The starting design is a helical minibinder of 94 residues that lays its second and third helices against a largely helical stretch of its target, a stress-response A/B barrel domain-containing protein from the Terrabacteria group. All structures and binding effects described here come from computation, and none has been measured.

Target sequence: MITSILRLQFKDGVNEAEIQRVLSIIERTAKAESVAFYSIGRYFGDPQEGFTHAYCVGIPDLTALDRYFREPAHREGDFQFIPLLAKLSQMTVLDDPDPDMLVKIAACRNAAVDPEWMALFDRIGKTDQA

Starting binder sequence: SNRRERARLAGELLPLVDRMARVGRRNGYSFVLPVLRRAREIAANDDVDGMRRNFGLSIKMFEFWADHYREDPEASSLLKQLAAVTREALEVVA

This is the structural model for those sequences.
Amino acid sequence: MITSILRLQFKDGVNEAEIQRVLSIIERTAKAESVAFYSIGRYFGDPQEGFTHAYCVGIPDLTALDRYFREPAHREGDFQFIPLLAKLSQMTVLDDPDPDMLVKIAACRNAAVDPEWMALFDRIGKTDQA
Amino acid sequence: SNRRERARLAGELLPLVDRMARVGRRNGYSFVLPVLRRAREIAANDDVDGMRRNFGLSIKMFEFWADHYREDPEASSLLKQLAAVTREALEVVA
């Protein structure tokens, strides 16, 4: 199981109606056949971090992850909501003991995610901190 | 044997990984960071099996990102050097 956890901070001026549309966009993506479970909603942590919302998706294996990245709704959804973000944090939970699993996940992403899609994330400065 | 050559290549690879990780954090190139972390771990521990299993994939990813970030000369140059040194290390252990 590959569990991806994303924490969101919206840009100034993004209103509640826009936020609710973003949560609906994420839910449509999370309903993909490749997703075993998901949760989407308000995030409550250290308010100094600035994150207000979060979601997670559970994906069974690398084959399912490839299908997840290739879903047209996933790309379309990201193009709609990522530009509204001031900050994004991504974390991965793995129950697979393979020490190379994160590299294999990155390779799976690079095979499916085109340069324009990748550039959306580059612009927000998202980090999982090494 | 290949131990001395691996040690030399690790000495070249580790500074490049650390420099590219700083560039990645500074510029928000977060997708490179897990691959850099794993390459660093393999090289720092002289993990020969990790080199054989992982470095072929790491080379492809460094080359991909070198092209993707071609408008950032510092990042692109570091990624090309990472690909070259990682390839040399893989050839030593192949």

At one end of the interface, the binder's R38, R53 and N54 surround the target's D100. In the middle, binder residues P34, V35, L57 and M61 cover the target's L102, V103, K104, A106 and A107. Farther along, the binder's F31, F64 and W65 lie against a patch formed by the target's R109, N110, M118 and F121, while its H68 and Y69 hydrogen-bond to the target's D122. Each variant is made from the running best and compared with it, and all substitutions are in the binder.

The first variant combines G to A at position 24, D to E at position 67 and L to M at position 82, and computed binding goes up. None of these positions holds a lasting contact with the target, before or after. Alanine favors a helix more than glycine does, so a steadier fold is possible, but the contacts offer no explanation. All three are carried forward.

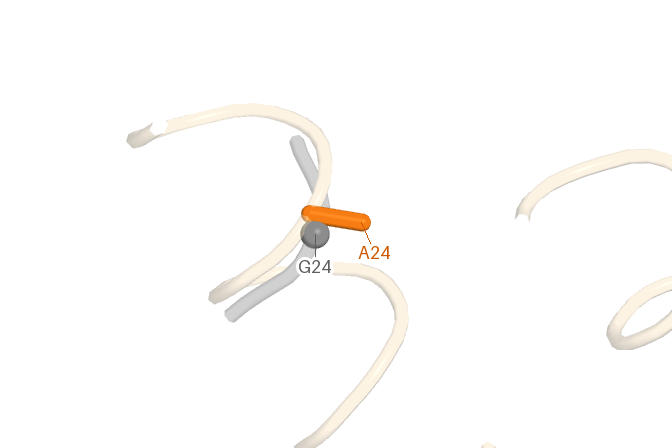
G to A at position 24, with no target residue near enough to draw; in the close-ups, old side chains are gray, new ones orange and target residues blue. Throughout, dashed lines are the polar contacts of just the one model drawn; the text counts only contacts that most of the models share.

N to E at position 54 is predicted to be strongly deleterious. The asparagine in helix 3 hydrogen-bonds to the target's D100, whereas with glutamate the complex cannot be placed reliably. A longer, negative side chain beside that carboxylate probably brings repulsion and crowding.

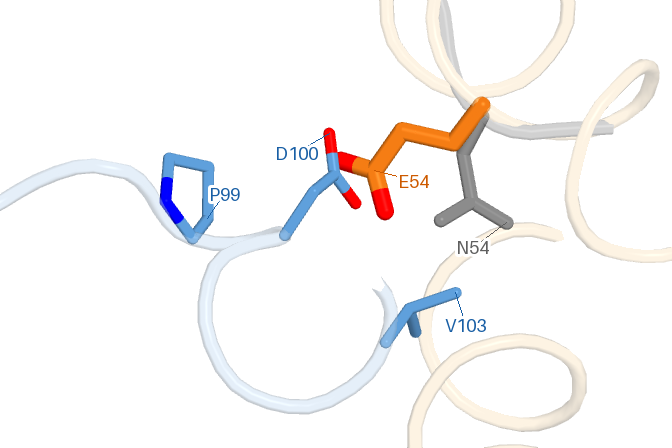
N to E at position 54, overlaid on the earlier pose, with target P99, D100 and V103.

With F to G at position 31 and R to Q at position 38, computed binding goes down sharply. No dependable binding arrangement remains. Helix 2 gives up both the ring that rests against the target's R109 and F121 and the charge that pairs with its D100, and either loss could be responsible.

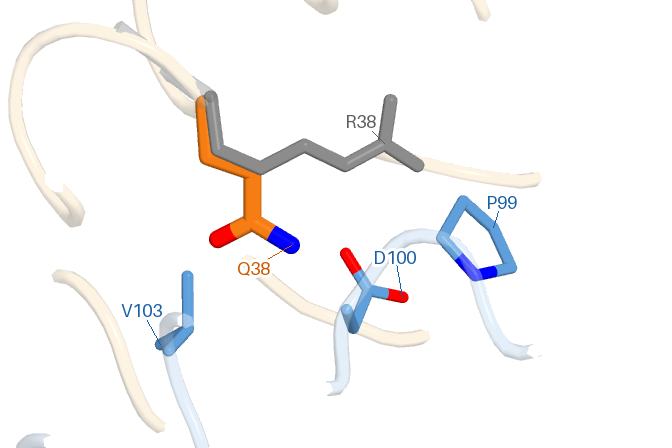
R to Q at position 38, overlaid on the earlier pose, with target P99, D100 and V103.

Together, F to E at position 31, N to D at position 54 and L to F at position 57 are predicted to be very harmful. The binder's placement is again uncertain. Plausible causes include an acid on the target's F121 patch, another beside its D100, and a bulky ring where leucine fits against its V103, K104 and A107.

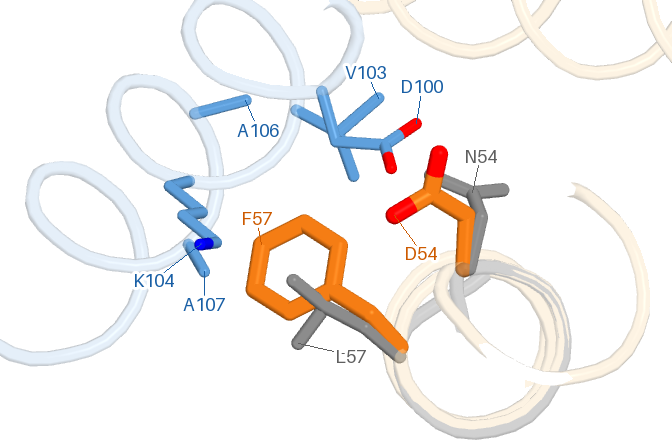
L to F at position 57 and N to D at position 54, overlaid on the earlier pose, with target D100, V103, K104, A106 and A107.

The next variant carries N to Q at position 27 and V to L at position 35, and computed binding falls a long way. Position 27 keeps its backbone hydrogen bond to the target's K126. Leucine reaches the target's A106 as well as V103, but the neighboring binder P34 leaves the target's L102. The larger side chain may nudge helix 2 out of place.

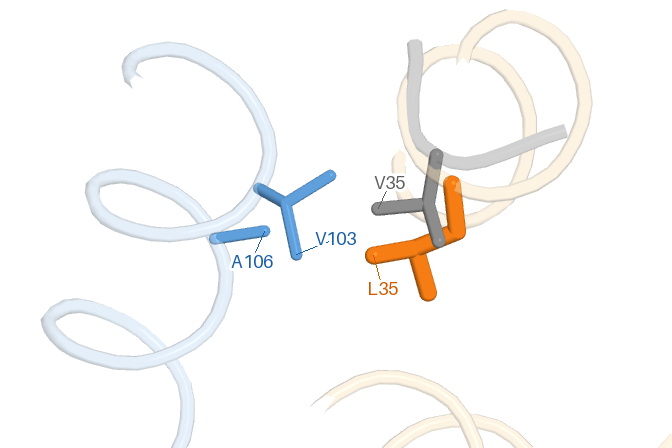
V to L at position 35, with target V103 and A106.

G to I at position 28, N to K at position 54 and F to L at position 64 are jointly predicted to be highly deleterious. No trustworthy complex emerges. Lysine might seem a natural partner for the target's D100, but it arrives alongside a bulkier loop residue near the target's F121 and the loss of a ring against its N110 and M118, so its own effect is unknown.

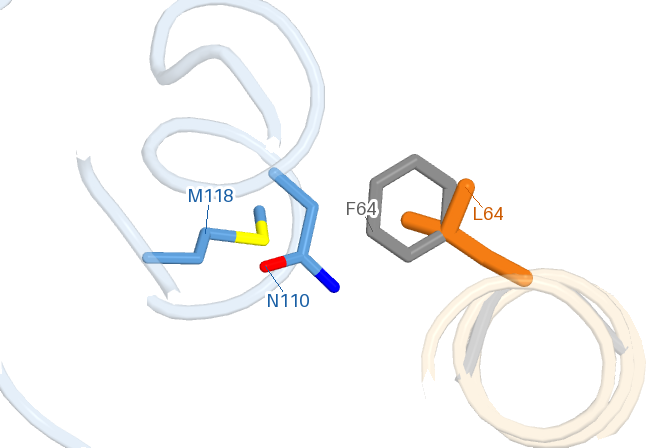
F to L at position 64, overlaid on the earlier pose, with target N110 and M118.

When R to Q at position 38 is paired with I to V at position 42, computed binding goes down steeply. Glutamine hydrogen-bonds to the target backbone at P99 and V103 but cannot reproduce arginine's salt bridge to D100. Position 42 loses only a glancing contact with that aspartate, making the missing charge the likelier cause.

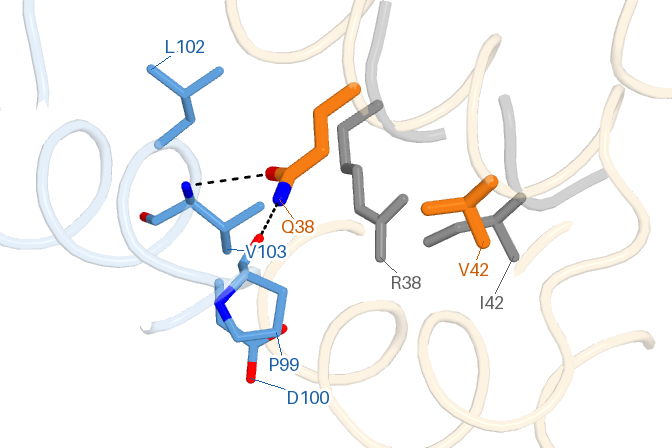
R to Q at position 38 and I to V at position 42, with target P99, D100, L102 and V103.

On its own, W to Q at position 65 is predicted to be very harmful. Tryptophan lies against the target's N110, which glutamine merely grazes, and the binder's P34 and V35 also lose their hold on the target's L102 and V103. The large ring on helix 3 appears to help seat helix 2 as well.

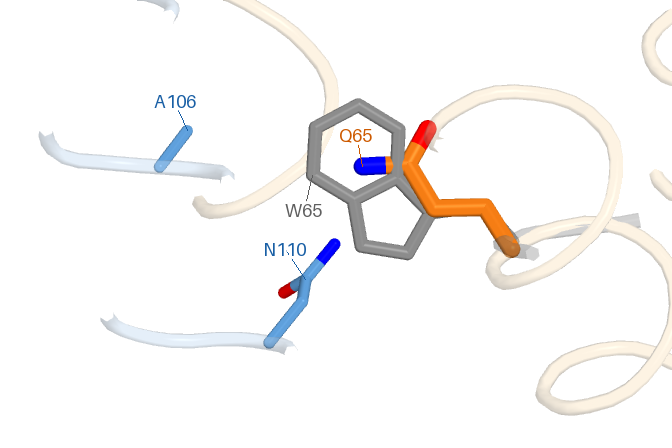
W to Q at position 65, with target A106 and N110.

M to N at position 61 is predicted to be beneficial. Methionine simply rests against the target's A106, A107 and N110. Asparagine stays against both alanines and hydrogen-bonds to N110 and to the backbone of the target's V103 and A107. The binder's W65 now reaches A106 and hydrogen-bonds to N110, although its R38 loses the bond to the target's P99. A shorter side chain may let the helices settle together more neatly. This variant becomes the running best.

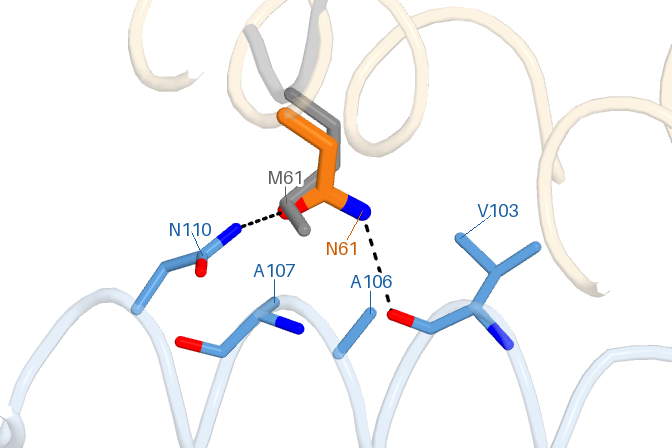
M to N at position 61, with target V103, A106, A107 and N110.

E to R at position 88 is predicted to be neutral. This helix 4 position makes no persistent target contact with either charge, and the running best keeps glutamate.

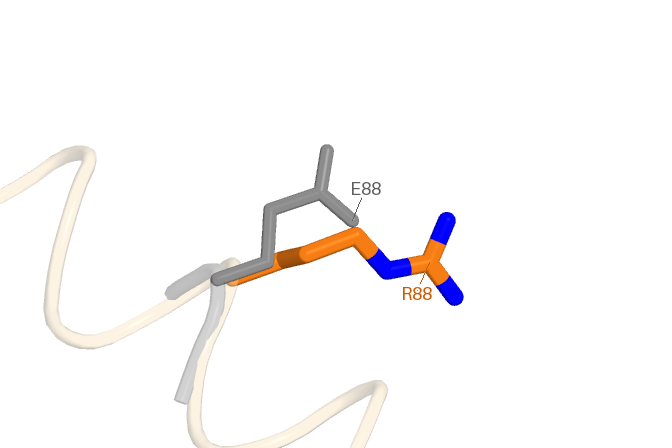
E to R at position 88, with no target residue near enough to draw.

After N to L at position 61, computed binding is about the same. Leucine touches the target's A106, A107 and N110 without any of asparagine's hydrogen bonds, and the bond from binder W65 to N110 disappears too. Since leucine and asparagine are similar in shape, fit may matter more here than polarity. Asparagine stays.

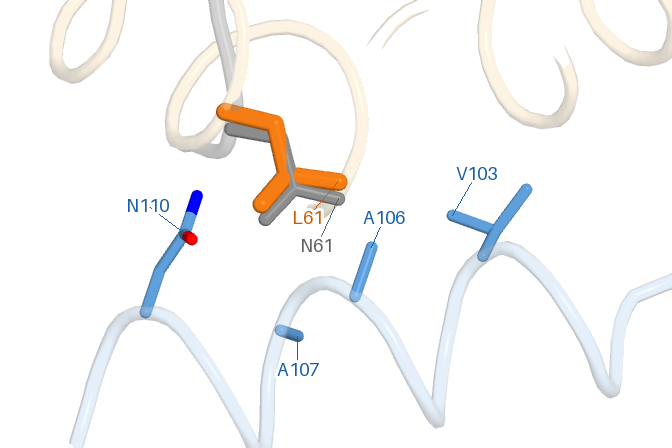
N to L at position 61, with target V103, A106, A107 and N110.

Y to R at position 29 with N to H at position 54 sends computed binding far down. Histidine preserves the hydrogen bond to the target's D100, and loop position 29 still only brushes its D122. The binder's F31 shifts from the target's F121 to M118, but the contacts do not clearly account for so large a drop.

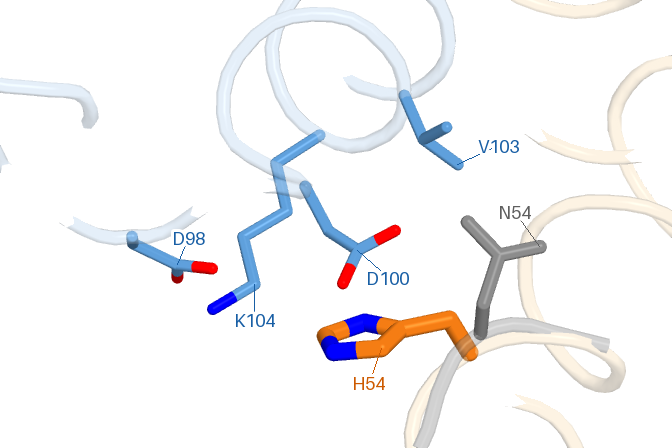
N to H at position 54, with target D98, D100, V103 and K104.

The pair R to K at position 38 and R to E at position 53 is predicted to be harmful. Both arginines form salt bridges with the target's D100. Lysine instead bonds to the backbone of the target's P99, while glutamate puts a like charge near D100. The loss of charge pairing probably explains the decline.

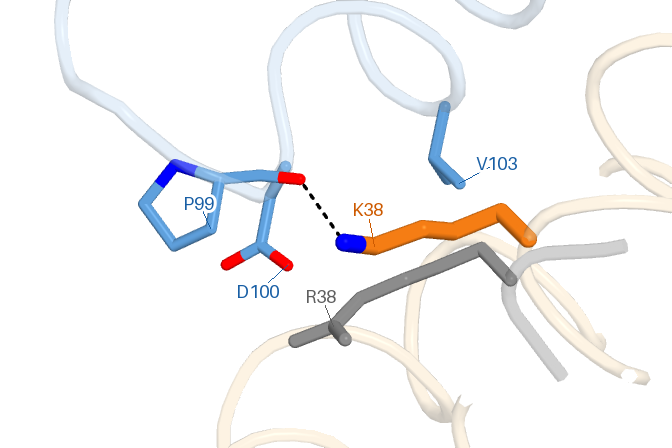
R to K at position 38, with target P99, D100 and V103.

Combining Y to H at position 29, N to K at position 54 and H to K at position 68 is predicted to be severely deleterious. The complex has no reliable geometry. Both ends of the interface are altered, including the histidine that lies against the target's P115 and M118 and bonds to its D122. Lysines offered to the target's acids are evidently not enough in this combination.

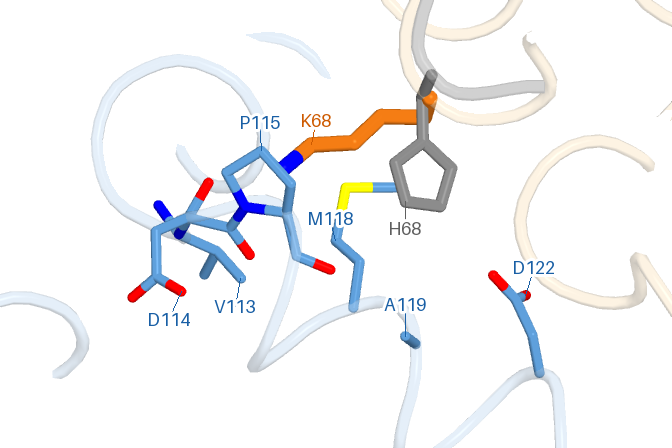
H to K at position 68, overlaid on the earlier pose, with target V113, D114, P115, M118, A119 and D122.

For P to F at position 34, R to I at position 53 and N to S at position 54, computed binding goes down heavily. Phenylalanine adds the target's Q90 to the existing L102 contact. However, isoleucine cannot form a salt bridge with the target's D100, serine keeps the hydrogen bond to it without the close packing, and binder W65 lifts away from the target's N110. The added contact seems not to repay these losses.

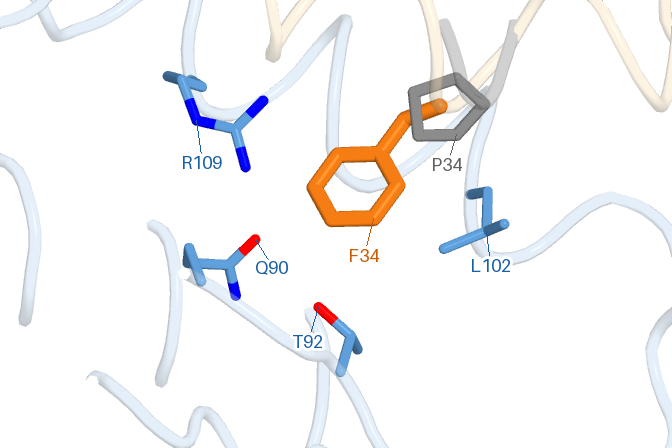
P to F at position 34, with target Q90, T92, L102 and R109.

Another variant joins P to F at position 34, V to I at position 35 and W to M at position 65, and is predicted to be very harmful. Phenylalanine spreads over the target's L102, I105 and A106, but isoleucine loses its V103, and methionine trades its A106 and N110 for M118. Binder N61 also leaves the target's A107. Removing tryptophan is a reasonable suspect, given the glutamine result.

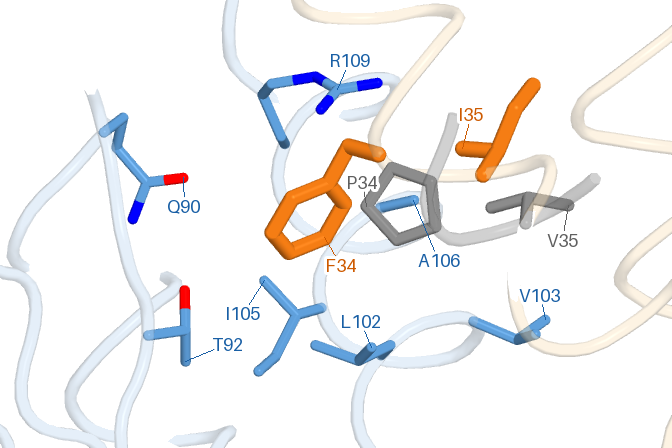
P to F at position 34 and V to I at position 35, with target Q90, T92, L102, V103, I105, A106 and R109.

With N to F at position 61 and D to N at position 72, computed binding drops markedly. Position 72 stays clear of the target. The new ring covers the target's V103, A106, A107 and N110 without hydrogen bonds, while binder V35, L57 and W65 each lose a contact. As leucine is tolerated, excess bulk is a better guess than lost polarity.

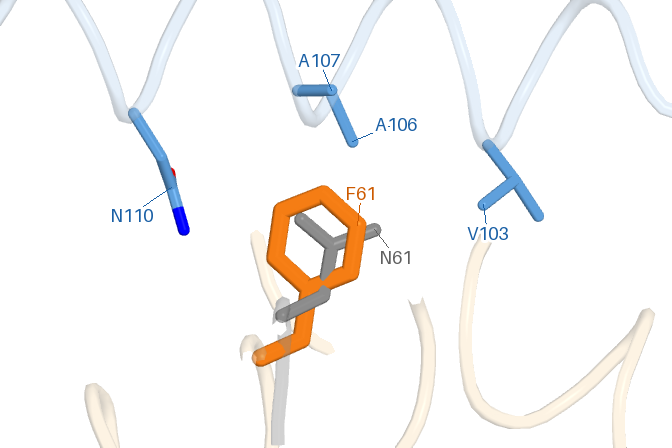
N to F at position 61, with target V103, A106, A107 and N110.

V to T at position 35 together with N to T at position 54 is predicted to be helpful. T54 retains the hydrogen bond and packing with the target's D100 and adds contact with its V103, which suits a compact side chain bearing both a hydroxyl and a methyl. T35 only skims the target's V103 and A106. Binder R38 regains its bond to the target's P99, while N61 loosens from the two alanines. The gain cannot be assigned to either substitution alone, and both enter the running best.

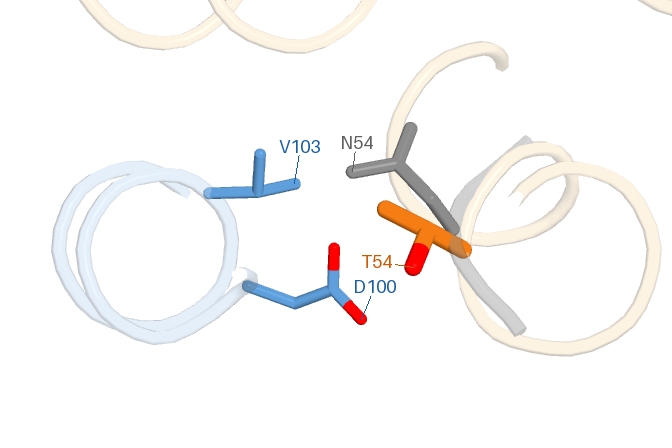
N to T at position 54, with target D100 and V103.

T to V at position 35 with W to Y at position 65 is predicted to be harmless, though it brings no gain. Valine, like threonine, makes only light contact. Tyrosine keeps the hydrogen bond and packing with the target's N110 and touches M118 in place of A106, suggesting that another aromatic hydrogen-bond donor can serve. The running best is unchanged.

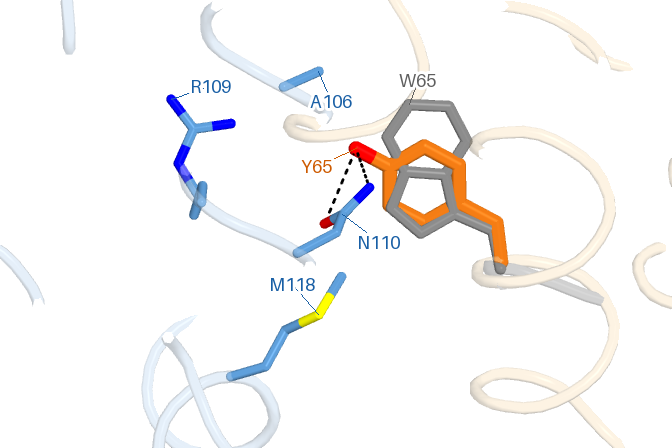
W to Y at position 65, with target A106, R109, N110 and M118.

The best design overall carries A24, T35, T54, N61, E67 and M82. Its predicted binding is far better than that of the start, and its interface is modelled with confidence.

Final binder sequence: SNRRERARLAGELLPLVDRMARVARRNGYSFVLPTLRRAREIAANDDVDGMRRTFGLSIKNFEFWAEHYREDPEASSLLKQMAAVTREALEVVA

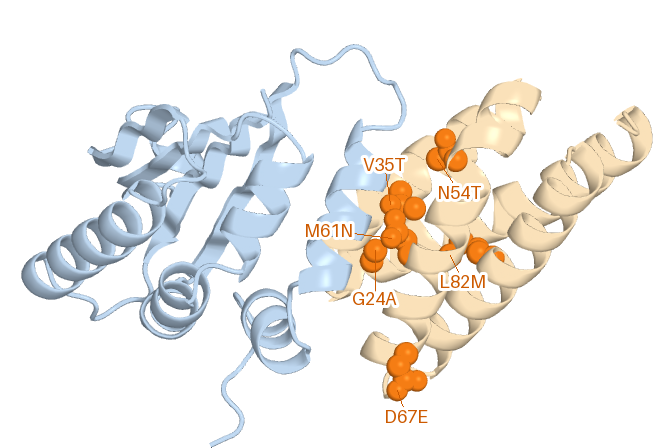
The whole final complex, with the target pale blue, the binder pale orange and the side chains that differ from the start as orange spheres.

Against this target, the predictions favor a binder that surrounds the target's D100 with arginines at positions 38 and 53 and a compact, neutral hydrogen-bonding residue at 54, threonine in the best design. Over the target's V103, A106 and A107, they favor modest side chains: valine or threonine at 35, leucine at 57, and asparagine or leucine at 61. The target's N110 is best met by tryptophan, or probably tyrosine, at 65. Binder F31, F64, H68 and Y69 cover the region of the target's M118, F121 and D122 and seem worth keeping, although none is tested alone. The predictions argue against acids near D100, the loss of its salt bridges and the removal of the ring at 65. Extra bulk at 34, 35 or 61 also appears only in variants with poorer predicted binding, even where it touches more of the target.